The starting design was a 64-residue minibinder that lay with two helices against a helical surface of its target, a DUF2470 domain-containing protein from Mycosphaerellales.

Target sequence: MTADIDPEHAAKDRIIKHMNNDHHDSVIRYLQHYARVPSWKAYDGKVVDISMRALELSCHGNTVTLPFVPPMETWREARERVVIFDKECVEALGVSDVTVKRYLPPTGSYMAPFLIILGTLLVYSQRHWHAEGQLVERAFGSTFARFSYLIQPYLFGGLISIHALEALVFAYFKLAKHSVNVRSPIWWLWTASVVIEGQFAYRRFDDHVQMQRKKQKH

Starting design: GERHHLTGREELERRHREMMEMKMKMMMKVLRTHLRIAAKTPNGEDRALVLYSALFLIWVIWIL

Modelled complex:
Amino acid sequence: MTADIDPEHAAKDRIIKHMNNDHHDSVIRYLQHYARVPSWKAYDGKVVDISMRALELSCHGNTVTLPFVPPMETWREARERVVIFDKECVEALGVSDVTVKRYLPPTGSYMAPFLIILGTLLVYSQRHWHAEGQLVERAFGSTFARFSYLIQPYLFGGLISIHALEALVFAYFKLAKHSVNVRSPIWWLWTASVVIEGQFAYRRFDDHVQMQRKKQKH
Amino acid sequence: GERHHLTGREELERRHREMMEMKMKMMMKVLRTHLRIAAKTPNGEDRALVLYSALFLIWVIWIL
């Protein structure tokens, strides 16, 4: 079986597979920059062929050709050439050279803020619980319950409104900046985290970016 | 020096630290102010409401 495979054909297939599996973010950026395809559409894009003269991309039935100038002399040049394309795209699109590909849930020092804020949302979601004779009065006394009843709409309404706004800003600026596609599950996981955690999710995202940047220095 | 070598990411982390320090300052000021008011408030129920107002404001600052 393997003895019947042309080595050049095997080299091409390995490069194509590697690009589509491990560097799909680069393929999306190529389509965004060179073909002016919006990122949500480019999500379906893929490399379909590579030759000494060009890299061939496909997206929604359209073929995009990225010429190598000058043509490659060996397959070993392929990695350098696709990195050059990606560097051009990163600069032109104004995005970070750090792509976020993972969701990190709140753990360690982030667990307490997550539970406190989630608990606040749950306890303050129902004004009736703070009324006379109800759960909050039974747990904390009548003076606290009357105060808590008064502030409930301001605390809950304010928290939801501010965190929703922060989530929109985060998604539009932070996620897009780090090449997180709206069609990716992690886009929704990070956005939902901001709705719950507010600024703590921003910080956790920035910590993740910082850790990835340190790894790239090696 | 090192200030010439700071990246945009390191600048962002500095801004986050400064924001947290500002929040801590605000929370401590709220606490000190309300403790002074509570100390001058003879009625127990009124004193409790002053302290609950402090806790509410601290909670809001922390959450935002």

Every structure and outcome described here came from computation, not measurement. The binder's first helix met a polar stretch of the target around D206, D207 and Q210. Its second helix ran from target T143, R146 and F147 across a largely hydrophobic surface toward L159, I162 and F200. Edited positions always refer to the binder.

Trial 1 changed R to Y at position 17 and Y to L at position 52. R17 had no consistent partner on the target, whereas Y52 rested on target T143, F144 and F147. The prediction flagged a possible loss of affinity, and the starting design was retained. The variant could not be placed reliably, so its contacts were unknown. Removing an aromatic ring from beside two phenylalanines seemed the likelier cause, although the edits were not separated.

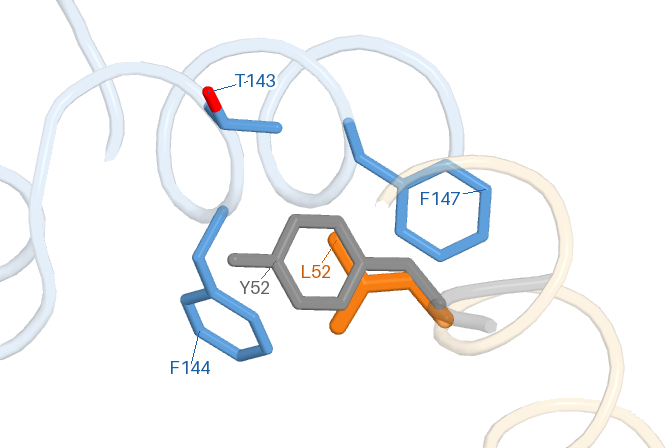
Y to L at position 52, with the old side chain in gray, the new one in orange, and target T143, F144 and F147 in blue. Each close-up shows one of several predicted models, with close polar atoms joined by dashes; some don't hold up in repeat predictions, and the text doesn't count them.

Trial 2 changed W to F at position 59, where the tryptophan, on the second helix, lay against target T120. Relative to the starting design, the edit was predicted to favor complex formation strongly, and it was carried forward. F59 kept the contact with T120 and also packed against target I116. The smaller ring probably settled more easily against this target helix than the bulky indole had, while still offering a flat hydrophobic face.

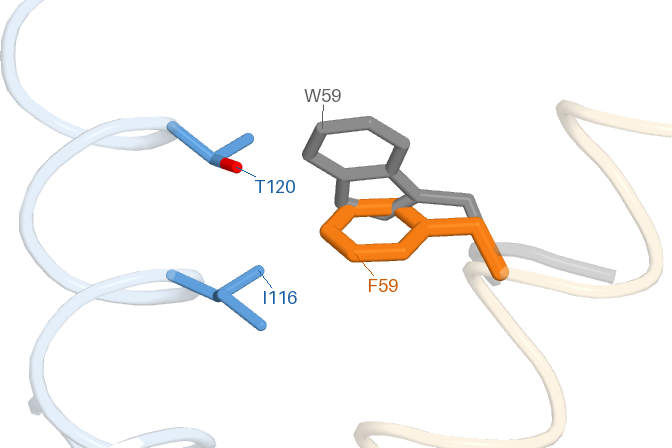
W to F at position 59, beside target I116 and T120.

Trial 3 combined E to Y at position 45 with F to L at position 59. E45 had formed a salt bridge with target R146, and F59 had touched target I116 and T120. The pair appeared to hurt predicted binding badly and was set aside. No dependable model of the complex emerged. A complementary charge and an aromatic ring had been removed together, and either loss could have contributed.

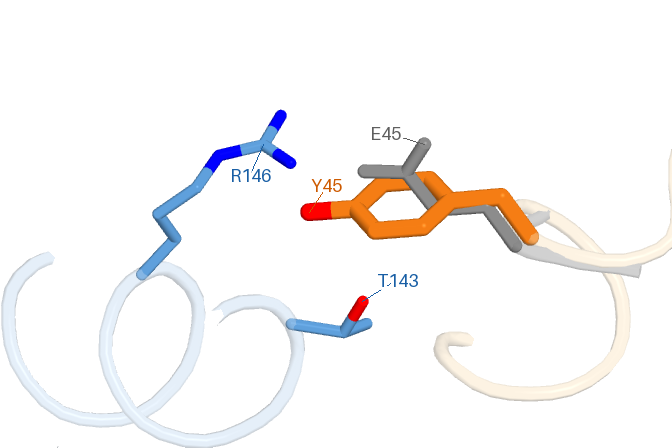
E to Y at position 45 near target T143 and R146, with the variant overlaid on the earlier design's pose.

Trial 4 changed R to G at position 9 and S to N at position 53. R9, on the first helix, touched target Q210 but sat near the positive charge of target K214, while S53 only grazed target F147. The computation pointed to a gain in affinity, and both edits entered the best design so far. G9 made little contact with Q210, and N53 now packed against F147. Relief of charge repulsion, the longer reach of asparagine, or both might have accounted for the gain.

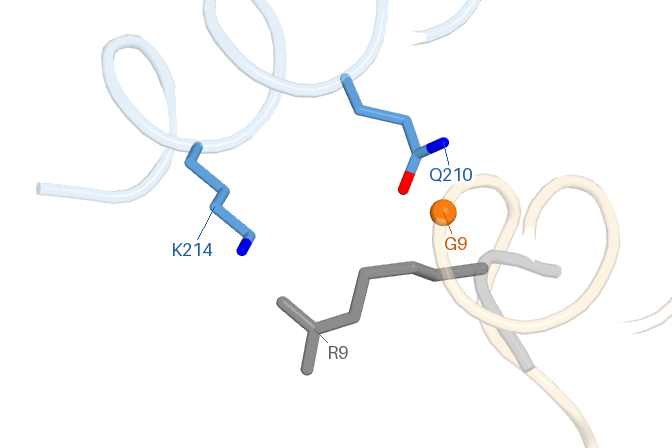
R to G at position 9, with target Q210 and K214.

Trial 5 changed M to L at position 19 and F to P at position 56. M19 brushed target Q199, while F56 sat against target F147, I151 and L155. Compared with the best design so far, the variant was predicted to form the complex far less readily, and it was dropped. Its position on the target was uncertain. Proline lacks both the aromatic ring and the backbone amide hydrogen that a helix uses for hydrogen bonding, making it the more plausible cause, though this trial did not isolate it.

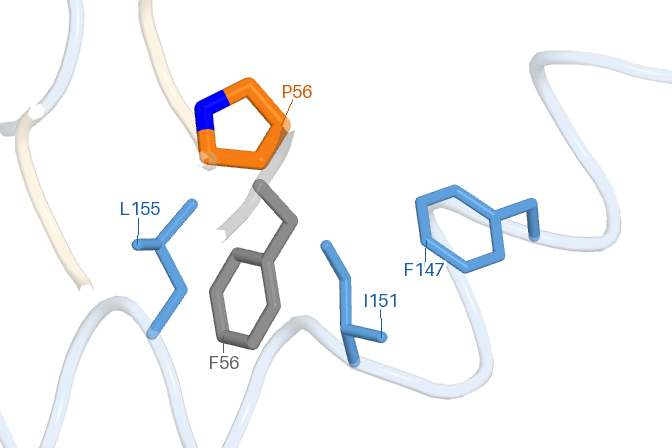
F to P at position 56, among target F147, I151 and L155.

Trial 6 altered the first helix, with L to V at position 12 and M to G at position 19. L12 had leaned on target D206, and M19 had only just reached target Q199. These edits seemed very harmful to modelled binding, and neither was kept. There was no trustworthy arrangement from which to read contacts. Valine and glycine both favor helices less than the residues they replaced, so a destabilized first helix was one possible explanation.

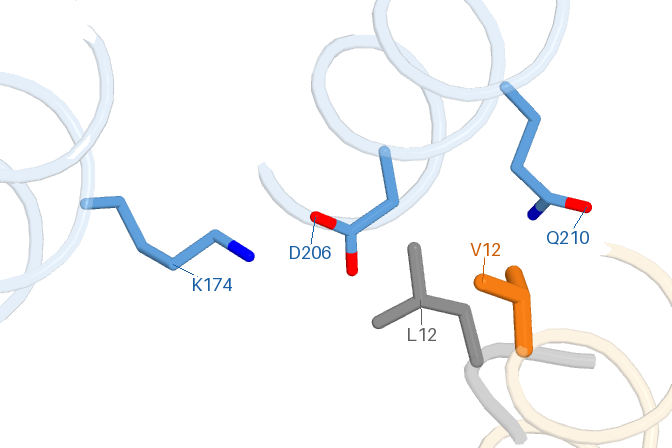
L to V at position 12, superimposed on the earlier design's pose, with target K174, D206 and Q210.

Trial 7 changed F to L at position 59 alone, replacing the ring that lay on target I116 and T120. The prediction indicated a loss of affinity, so F59 stayed. Leucine made only glancing contact with those two residues. Together with the tryptophan comparison, this suggested a site selective for size and shape, where leucine filled too little space and tryptophan fitted less neatly than phenylalanine.

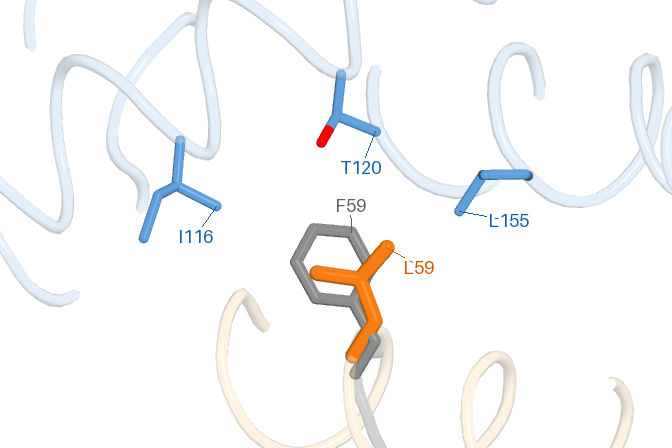
F to L at position 59, alongside target I116, T120 and L155.

Trial 8 changed E to N at position 45 and L to R at position 49. E45 touched target T143 and paired with target R146, while L49 covered target T143 and F147. Against the best design so far, the edits were computed to disfavor association heavily and were discarded. No reliable bound structure was obtained. Asparagine could not supply the negative charge, and arginine would have put a positive charge on a hydrophobic contact near R146, but their shares of the loss were unknown.

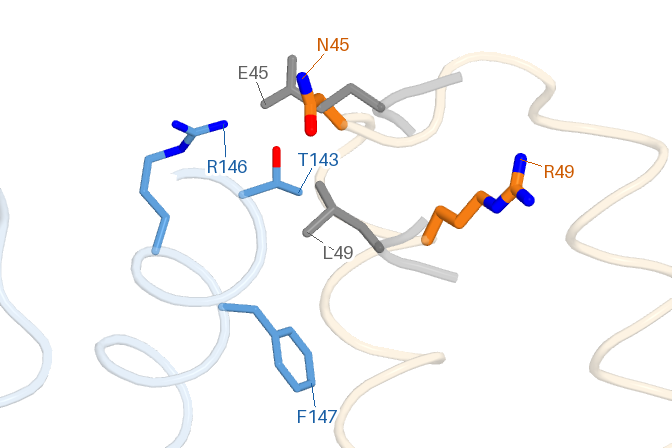
E to N at position 45 and L to R at position 49, laid over the earlier design's pose beside target T143, R146 and F147.

Trial 9 changed only E to Y at position 45, replacing the glutamate that contacted target T143 and R146. The edit appeared to hurt predicted binding severely, and E45 was retained. Although the variant could not be positioned with confidence, the loss here belonged to a single edit. The likely reason was the missing salt bridge to R146, with a poor fit of the larger ring also possible.

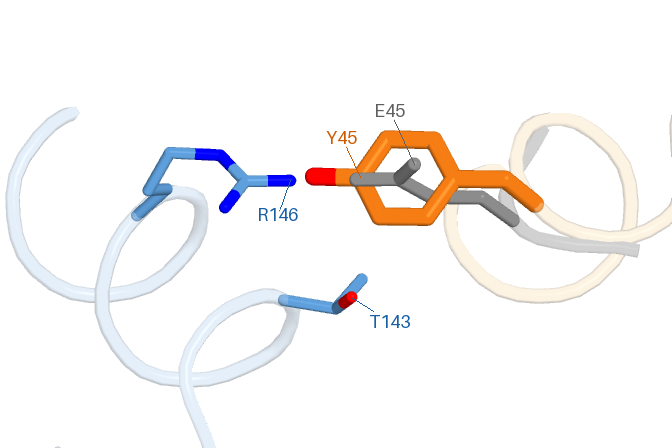
E to Y at position 45, shown on the earlier design's pose with target T143 and R146.

Trial 10 changed L to F at position 49 and I to A at position 63. L49 lay on target T143 and F147; I63 lay on target I117 and L159, and its backbone hydrogen-bonded to target H163. The result flagged a predicted gain in affinity, and both edits were carried forward. F49 added target R146 to its contacts, while A63 kept the partners of isoleucine. Elsewhere, binder F59 exchanged target I116 for I117 and L155, binder W62 gained target I117, and binder E45 lost target T143. The broader ring, or a reseating of the helix allowed by alanine, might have been responsible, but neither edit was tested alone.

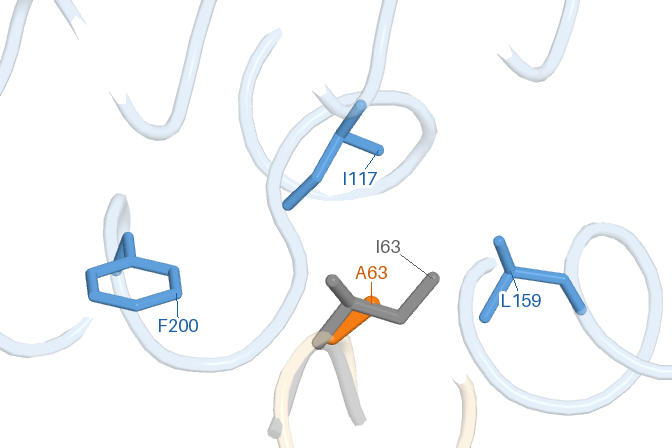
I to A at position 63, near target I117, L159 and F200.

Trial 11 changed Y to V at position 52 and L to R at position 64. Y52 contacted target T143, F144 and F147. The terminal L64 touched target I162 and shared a backbone hydrogen bond with target Q199. Relative to the best design so far, complex formation was predicted to be much less favorable, and the variant was set aside. Its contacts could not be established. Valine was probably too short to replace the ring, and arginine may have suited the nonpolar I162 poorly.

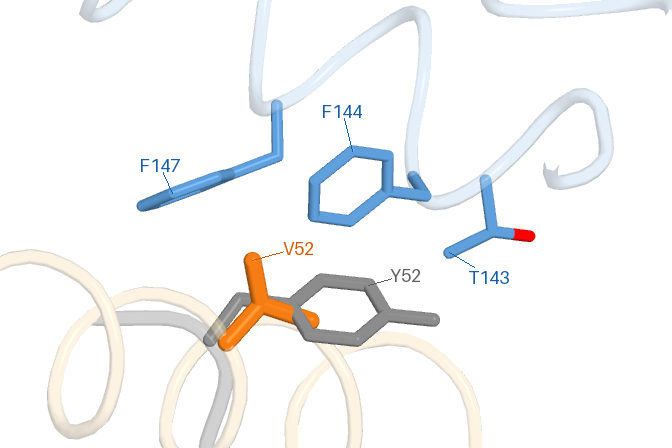
Y to V at position 52, overlaid on the earlier design's pose with target T143, F144 and F147.

Trial 12 made the single edit Y to I at position 52, again at the contact with target T143, F144 and F147. This seemed to damage computed binding greatly, and Y52 remained. The modelling gave no dependable placement. Hydrophobicity alone was evidently insufficient here, perhaps because a branched aliphatic chain could not reproduce the packing of a flat ring against the target's phenylalanines.

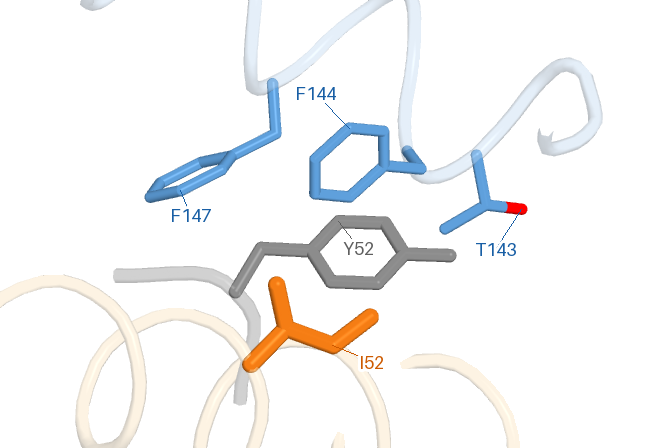
Y to I at position 52, facing target T143, F144 and F147.

Trial 13 changed E to S at position 45 and F to I at position 56. E45 had paired with target R146, and F56 had nestled against target F147, I151 and L155. The prediction signalled a large loss of affinity, so neither edit was adopted. The bound arrangement was unresolved. Serine could not form the salt bridge, and isoleucine probably covered less of the hydrophobic patch, but the two effects could not be distinguished.

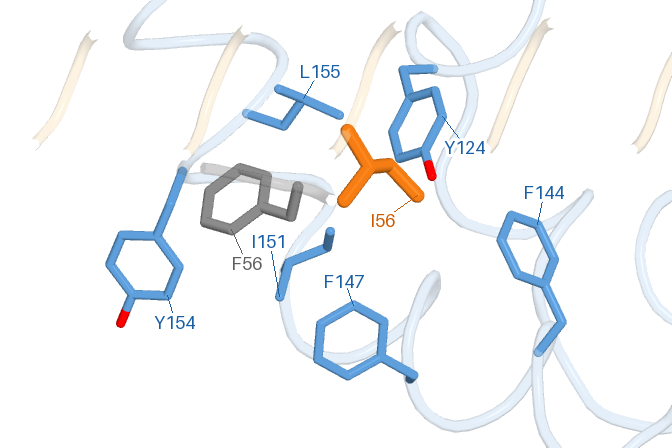
F to I at position 56, with target Y124, F144, F147, I151, Y154 and L155.

Trial 14 changed F to P at position 56 by itself, at the contact with target F147, I151 and L155. Compared with the best design so far, the edit was predicted to disfavor the complex strongly, and F56 was kept. No credible contacts could be assigned. Proline was thus sufficient for a large loss, presumably through lost packing, distortion of the second helix, or both.

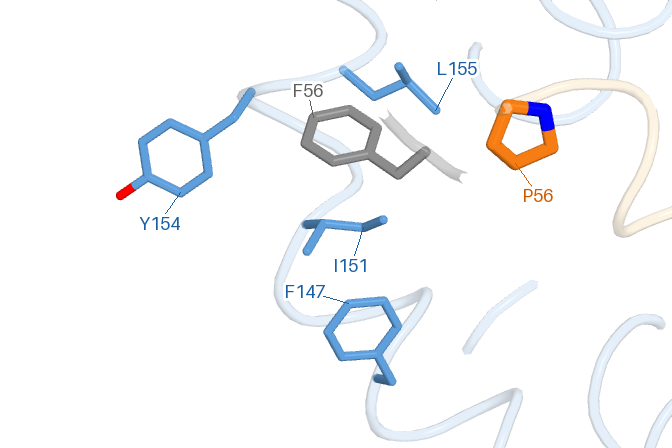
F to P at position 56, beside target F147, I151, Y154 and L155.

Trial 15 changed L to M at position 12 and Y to F at position 52. L12 touched target D206 and Q210, and Y52 touched target T143, F144 and F147. The pair appeared to hurt predicted binding and was not retained. Both new residues kept the same partners, while binder F59 regained target I116 and binder A63 lost target L159. These contacts did not clearly explain the result, which could not be attributed specifically to the missing tyrosine hydroxyl.

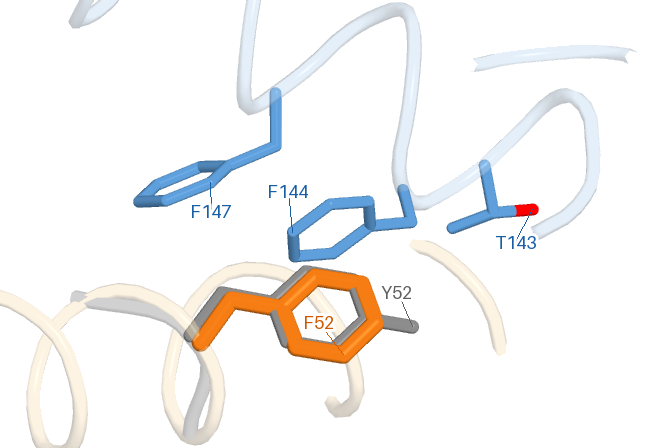
Y to F at position 52, against target T143, F144 and F147.

The best design overall was that of trial 10, which was predicted to bind far better than the start and had a confidently modelled interface. It carried R to G at position 9, L to F at position 49, S to N at position 53, W to F at position 59 and I to A at position 63.

Final design: GERHHLTGGEELERRHREMMEMKMKMMMKVLRTHLRIAAKTPNGEDRAFVLYNALFLIFVIWAL

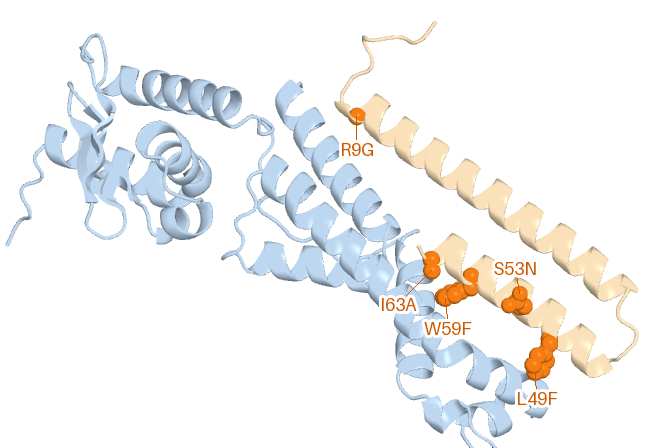
The whole final complex, with the target in pale blue, the binder in pale orange and the side chains that differ from the start as orange spheres.

Taken together, the predictions favored a binder whose second helix presented aromatic side chains to the target's hydrophobic surface. Binder F49, Y52 and F56, joined by N53, gathered around target F147, with the acidic E45 pairing with target R146 beside them. At position 59, facing target T120, phenylalanine was preferred to both tryptophan and leucine. Binder W62 and L64 extended the hydrophobic contact, and alanine sufficed at position 63, whose hydrogen bond came from the backbone. On the first helix, the favored design kept L12 and H16 against target D206 and had no positive charge at position 9, near target K214. The preferences at positions 9, 49, 53 and 63 rested on paired edits and were less certain. The predictions argued against aliphatic replacements for the rings at positions 52 and 59, proline at position 56 and loss of the acid at position 45, and more tentatively against arginine on the hydrophobic face.